Biochemist: The target is myohemerythrin from Riftia pachyptila: MSFEVPSPYVWDDSFRVAYDNLDSEHQALFKCIAKCAENRADAAALADLVKVTVDHFADEERMMAKTNFSGLPEHNKIHSEFVAKIKSLSAPLDDATVAFAKQWLVNHIKGIDFKYKGNL

The starting binder is a nanobody: EVQLVESGGGLVQPGGSLRLSCAASGFEIFFYSFSWVRQAPGKGLEWIGRIDFFGSTNYNPSLQSLVTISRDNSKNTLYLQMNSLRAEDTATYYCARVDFVTDAMDYWGQGTTVTVSS

Predicted starting complex, target first:
């Protein structure tokens, strides 16, 4: 199920998972994707997106492991595949790539991450 | 539980077209990649093509002009469009979920049978 992508592409309270570190990391991801979208040829912006994504997924998975959250294996698979994809990208980014990255983060937070709300 | 169910098979005349569906349940296809594979009677498996979670497609070069793989994330369904069907396209057609990193197929449907005959 695809959730509505905000325009402008900015984190808002509808994305809140209510863990301060994760909400801050989600906000940073929105900023990274927006920067890549506005600067398609900027390879440094793309590298930043990769780094912030990898660090966020590690932090999220660490919290899930600490609580033995049953959804961790599926989370890990979805995370690993997205990381592999964004590491394969090269600037300049085309419209389809940008649109997919925007939709992916929205769907991941609301469709997948929301399952851990109150359980970590 | 994860399930993939193919449908849309049947009898079709040579030169005809057919669209097969693969309905997923127990997970959201948006995050995953899929392949279509077929097996003609008495033959081994033949890979048709793949659609990744990102929407990119790759096809068996021998089939690429005859087939199109697509996805409709809102219906949680994959499609295989086949055109200009020939007798040799008679087979059981499967969809399978693919690990984007390893290319391994971890979940398979039961298959749907296509018979191309006059």
């Amino acid at each position: 199920m695809s959730f509505e992508v905000p325009s402008p592409y900015v984190w808002d309270d509808s994305f809140r998972v209510a863990y301060d570190n994760l909400d801050s990391e989600h906000q940073a991801l929105f900023k990274c994707i927006a920067k890549c979208a506005e600067n398609r040829a900027d390879a440094a912006a793309l590298a930043d997106l990769v780094k912030v994504t990898v660090d966020h997924f590690a932090d999220e998975e660490r919290m899930m492991a600490k609580t033995n959250f049953s959804g961790l294996p599926e989370h890990n698979k979805i995370h690993s595949e997205f990381v592999a994809k964004i590491k394969s990208l090269s600037a300049p980014l085309d419209d389809a790539t940008v649109a997919f990255a925007k939709q992916w983060l929205v769907n991941h937070i609301k469709g997948i991450d929301f399952k851990y709300k109150g359980n970590l | 539980e994860v399930q993939l169910v193919e449908s849309g098979g049947g009898l079709v005349q040579p030169g005809g077209s057919l669209r097969l569906s693969c309905a997923a349940s127990g997970f959201e296809i948006f995050f995953y990649s899929f392949s279509w594979v077929r097996q003609a009677p008495g033959k081994g498996l033949e890979w048709i093509g793949r659609i990744d979670f990102f929407g990119s497609t790759n096809y068996n070069p021998s089939l690429q002009s005859l087939v199109t793989i697509s996805r409709d994330n809102s219906k949680n369904t994959l499609y295989l469009q086949m055109n200009s069907l020939r007798a040799e396209d008679t087979a059981t057609y499967y969809c399978a979920r693919v690990d984007f990193v390893t290319d391994a197929m971890d979940y398979w449907g039961q298959g749907t049978t296509v018979t191309v005959s006059s």

Where does it sit?

Structural biologist: On a mostly helical surface. All structures and binding effects here come from scored predictions of the complex, not from measurements. Numbering runs sequentially along each chain, without an antibody scheme.

In the binder's CDR1, Phe30 and Phe31 cover the area around target Trp104, while Tyr32 hydrogen-bonds to target Glu74. Phe53 and Phe54 of CDR2 lie against target Lys85 and Phe100. In CDR3, Asp99 pairs with target Lys77, and the binder's own Phe100 meets target Glu81.

Biochemist: What does F30Y+D99Q do?

Structural biologist: It ranks worse than the start. Binder Tyr30 gains a hydrogen bond to the backbone of target Trp104 but loses the phenylalanine's contacts with target Phe100 and Gln103. Binder Gln99 removes a likely repulsion from target Glu81, but also the salt bridge to Lys77. Binder Tyr32 loses its hydrogen bond too. Either mutation could be responsible.

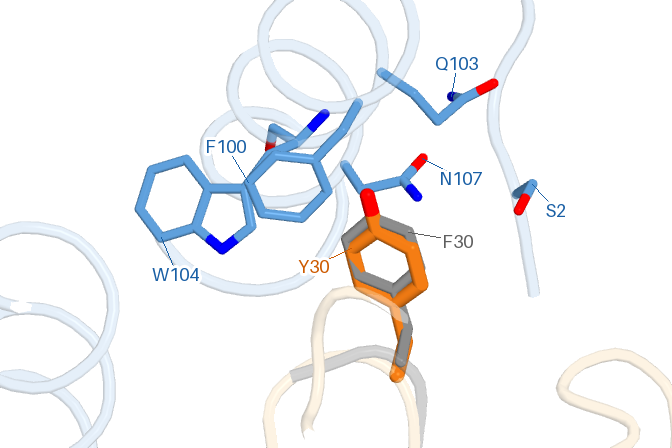
F30Y is shown near target Phe100, Gln103, Trp104 and Asn107, with the old side chain gray, the new one orange and target residues blue. In every panel, a dashed line is a polar contact in that particular model; only those that persist from model to model count as bonds in the text.

Biochemist: How about F31I?

Structural biologist: That scores far below the start. Binder Phe31 touches target Ile78, Trp104, Asn107, His108 and Ile112, whereas the isoleucine variant cannot be placed reliably. Both side chains are hydrophobic, so I infer that the broad, flat ring matters.

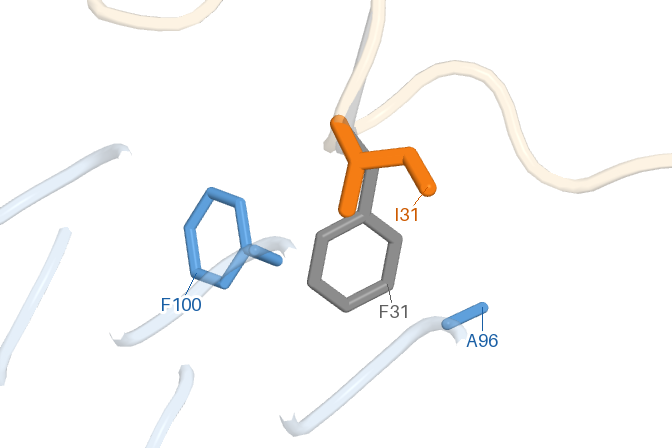
F31I is shown with target Ala96 and Phe100, the old binder laid onto the new pose.

Biochemist: And F100S+V101K, in CDR3?

Structural biologist: The pair is slightly inferior by the score. Binder Ser100 keeps the backbone hydrogen bond to target Glu81 and adds one from its side chain, but gives up the ring's packing against target Glu81, Ala84 and Lys85. Binder Lys101 only grazes that glutamate, where valine rested against it. The new bond may partly offset the lost packing.

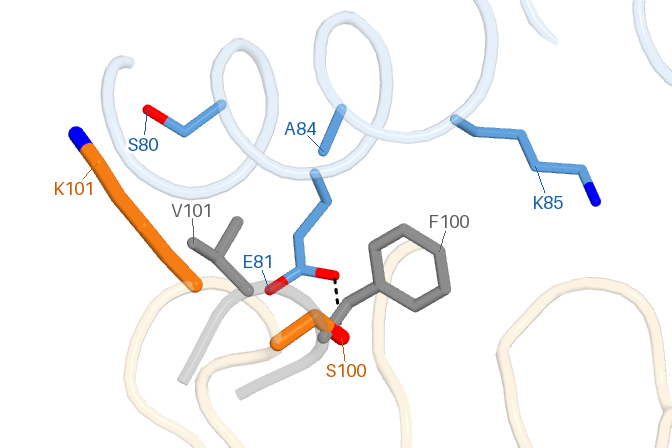
F100S+V101K is shown beside target Ser80, Glu81, Ala84 and Lys85.

Biochemist: What about F100N alone?

Structural biologist: It is expected to hurt badly, so the start remains the running best. The phenylalanine's seat on target Glu81, Ala84 and Lys85 gives way to an uncertain pose. Losing nonpolar surface may contribute, but the contacts do not explain why the serine variant fares so much better.

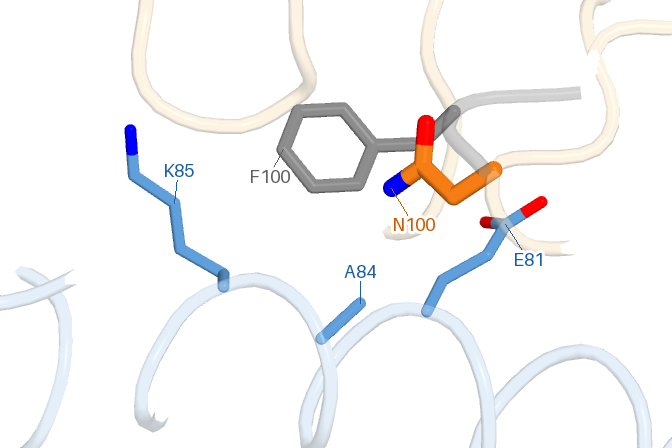
F100N is shown with target Glu81, Ala84 and Lys85.

Biochemist: How does Y32F+V101S fare?

Structural biologist: It scores above the start and becomes the running best. Without the hydroxyl, binder Phe32 trades the hydrogen bond to target Glu74 for packing, and still lies against target Lys77 and Ile78. Binder Ser101 loses valine's contact with target Glu81 and finds no lasting partner. Both old interactions seem dispensable, though neither mutation can be credited separately.

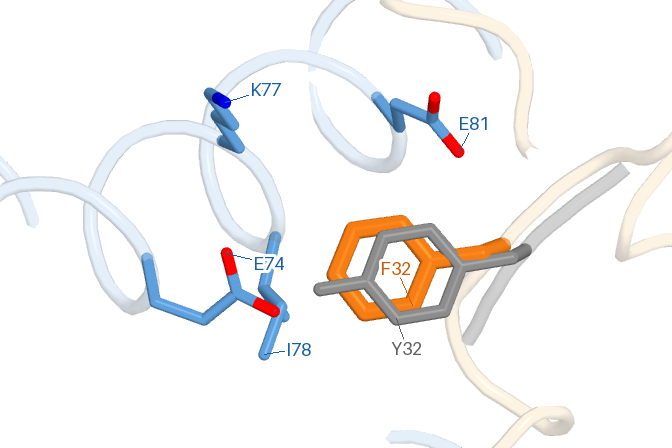
Y32F is shown among target Glu74, Lys77, Ile78 and Glu81.

Biochemist: What happens when F53L+A104I is added?

Structural biologist: That variant is predicted to bind more tightly, and both mutations carry forward. Binder Leu53 keeps the contacts with target Lys85 and Phe100, though in this model not Glu81. Nearby, binder Asp52 gains a salt bridge to target Lys85, and binder Phe54 settles against target Thr97. The smaller leucine may give its neighbours room. Binder position 104, in CDR3, has no consistent target contact before or after, so any effect there is probably indirect.

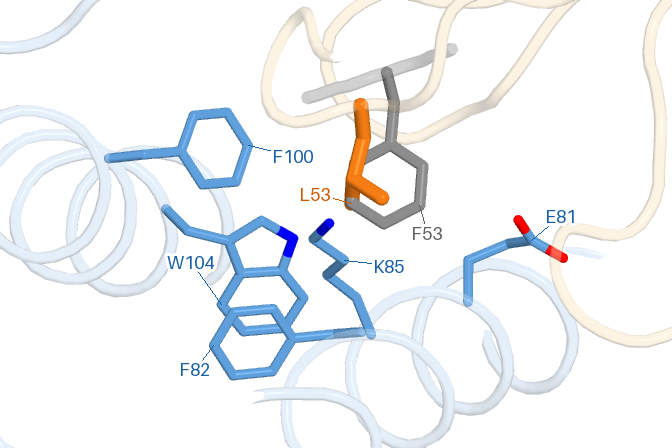
F53L is shown with target Glu81, Phe82, Lys85, Phe100 and Trp104.

Biochemist: What does D52M do in the same loop?

Structural biologist: It ranks far worse than the running best. Methionine is uncharged and cannot replace the aspartate's salt bridge to target Lys85, and no dependable pose emerges. That charge pair may help anchor CDR2.

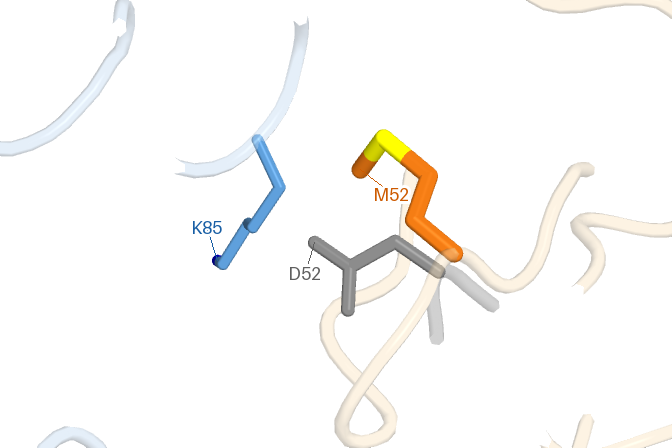
D52M is shown beside target Lys85.

Biochemist: And F32D, back in CDR1?

Structural biologist: By the score it is greatly inferior. In the running best, binder Phe32 rests on target Lys77, Ile78 and Glu81; with aspartate, the docking becomes uncertain. A carboxylate could in principle pair with the lysine, but it probably covers the isoleucine poorly and repels nearby glutamates.

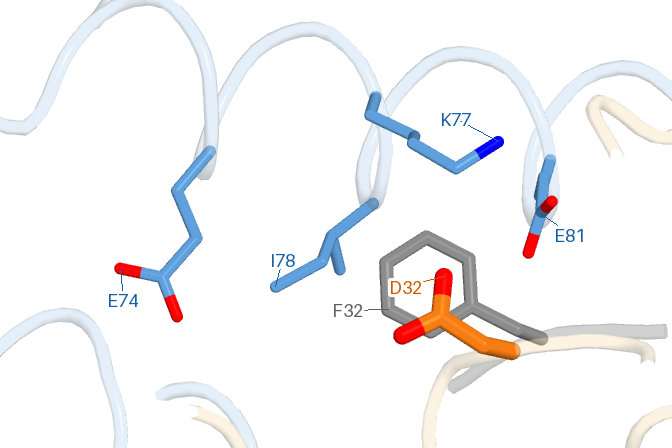
F32D is shown with target Glu74, Lys77, Ile78 and Glu81.

Biochemist: How does D52E compare?

Structural biologist: It scores far below the running best. Binder Glu52 retains the salt bridge to target Lys85, but binder Leu53 loses its packing on that lysine. Charge alone therefore seems insufficient: the extra methylene may disturb how the neighbouring residues fit together.

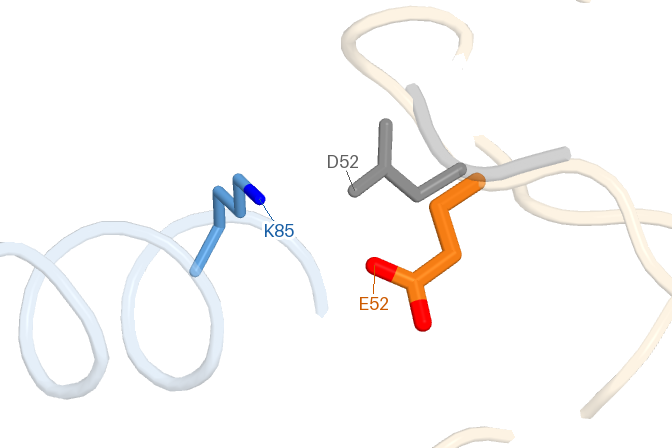
D52E is shown next to target Lys85.

Biochemist: What about F100V?

Structural biologist: It is expected to help, and becomes the running best. Binder Phe100 lay on target Ala84 and Lys85, with a backbone hydrogen bond to Glu81. Valine instead packs against target Ser80 and Glu81, while binder Asp99 gains packing on target Lys77. A compact nonpolar residue may seat CDR3 better. Small size alone cannot explain it, given the asparagine result.

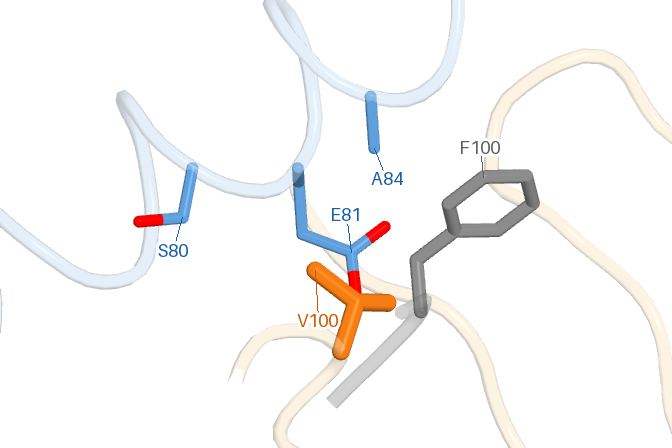
F100V is shown with target Ser80, Glu81 and Ala84, the old binder overlaid on the new pose.

Biochemist: What is the effect of F31S?

Structural biologist: The variant is predicted to bind more weakly. Binder Ser31 reaches only target Ile78, leaving Trp104, Asn107, His108 and Ile112. Binder Leu53 and Phe54 gain contact with target Phe82, and binder Ser56 hydrogen-bonds to target Lys85, apparently without making up for the ring. Why isoleucine cost more, in an earlier background, is unclear.

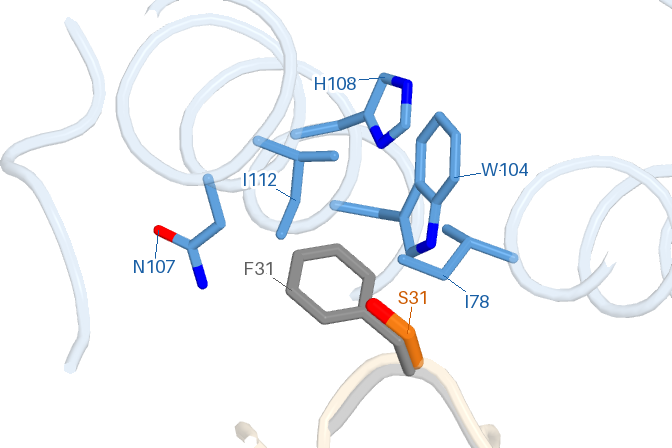
F31S is shown against target Ile78, Trp104, Asn107, His108 and Ile112.

Biochemist: And E28D+F31Y?

Structural biologist: It ranks about level with the running best and is not kept. Binder Tyr31 preserves the ring's contacts and adds hydrogen bonds to the backbone of target Asn107 and His108. Binder Asp28 hydrogen-bonds to the backbone of target Met1, a residue the glutamate packed against, and binder Asp99 regains its salt bridge to target Lys77. The new bonds may only repay the cost of taking polar groups out of water.

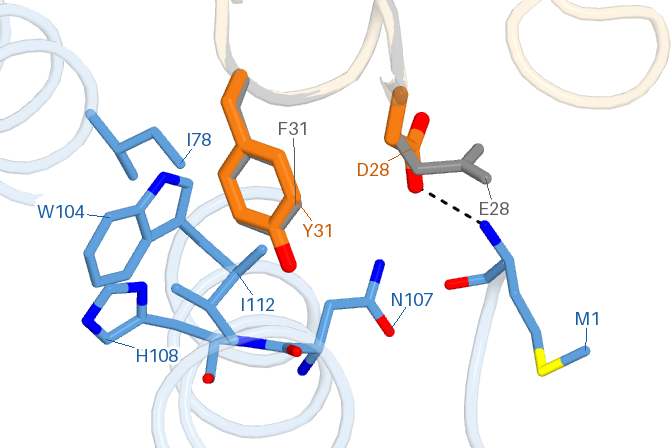
E28D+F31Y is shown with target Met1, Ile78, Trp104, Asn107, His108 and Ile112.

Biochemist: How does D52E+F54Y do?

Structural biologist: That pair scores below the running best. Binder Tyr54 keeps the ring's packing, reaches target Ala96 and hydrogen-bonds to target Thr97. However, binder Glu52 loses the aspartate's hold on target Lys85, and binder Ser33 loses a hydrogen bond to target Glu81. D52E is the likelier cause, since it hurt alone, but F54Y is not tested separately.

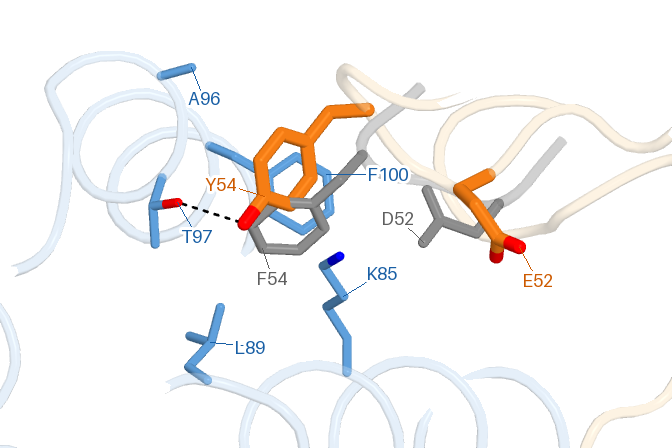
D52E+F54Y is shown near target Lys85, Ala96, Thr97 and Phe100.

Biochemist: What about R97Y+V100K, in CDR3?

Structural biologist: It is expected to hurt a great deal. Binder Tyr97 exchanges arginine's salt bridge with target Glu74 for a hydrogen bond to target Lys77. That lysine loses its salt bridge with binder Asp106 and gains one with binder Asp99. Binder Lys100 touches target Ser80 and Glu81 as valine did, without forming a charge pair. The rearranged charge network may be the cost, but the two mutations cannot be disentangled.

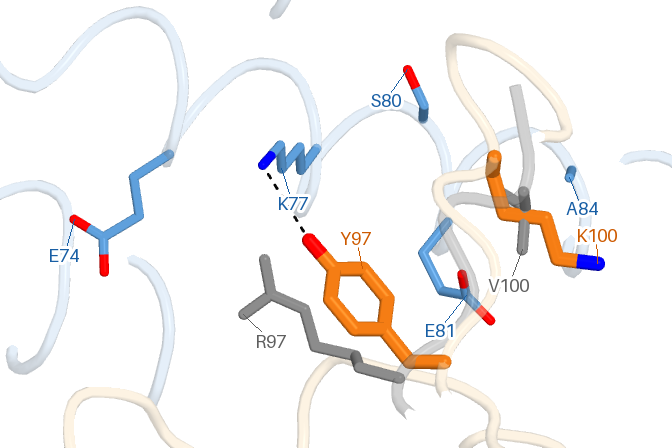
R97Y+V100K is shown with target Glu74, Lys77, Ser80, Glu81 and Ala84.

Biochemist: Which design is best overall?

Structural biologist: The one carrying Y32F+F53L+F100V+V101S+A104I, which ranks far better than the start and has a confidently predicted interface. Its sequence is: EVQLVESGGGLVQPGGSLRLSCAASGFEIFFFSFSWVRQAPGKGLEWIGRIDLFGSTNYNPSLQSLVTISRDNSKNTLYLQMNSLRAEDTATYYCARVDVSTDIMDYWGQGTTVTVSS

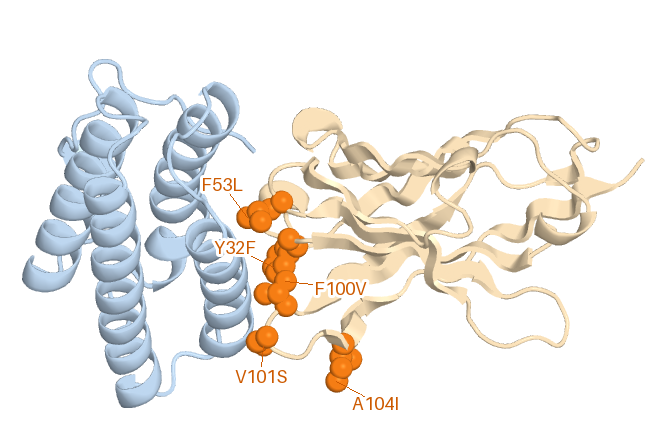
The whole final complex is shown with the target pale blue, the binder pale orange and side chains that differ from the start as orange spheres.

Biochemist: So what does this target want from a binder?

Structural biologist: The predictions favor aromatic rings in CDR1: phenylalanine at 30 beside target Trp104, phenylalanine or perhaps tyrosine at 31 across the patch from target Ile78 to Ile112, and phenylalanine at 32 over target Lys77 and Ile78.

In CDR2, they favor aspartate at 52 paired with target Lys85, with hydrophobic binder Leu53 and Phe54 against that lysine and target Phe100. In CDR3, they favor a compact valine at 100 against target Ser80 and Glu81. The best model also pairs binder Arg97 with target Glu74, and binder Asp106 with target Lys77.

On the binder, they argue against removing the ring at 31, putting aspartate at 32, lengthening or neutralizing Asp52, and placing asparagine at 100. Nor do they favor adding hydrogen bonds at the expense of existing packing or salt bridges.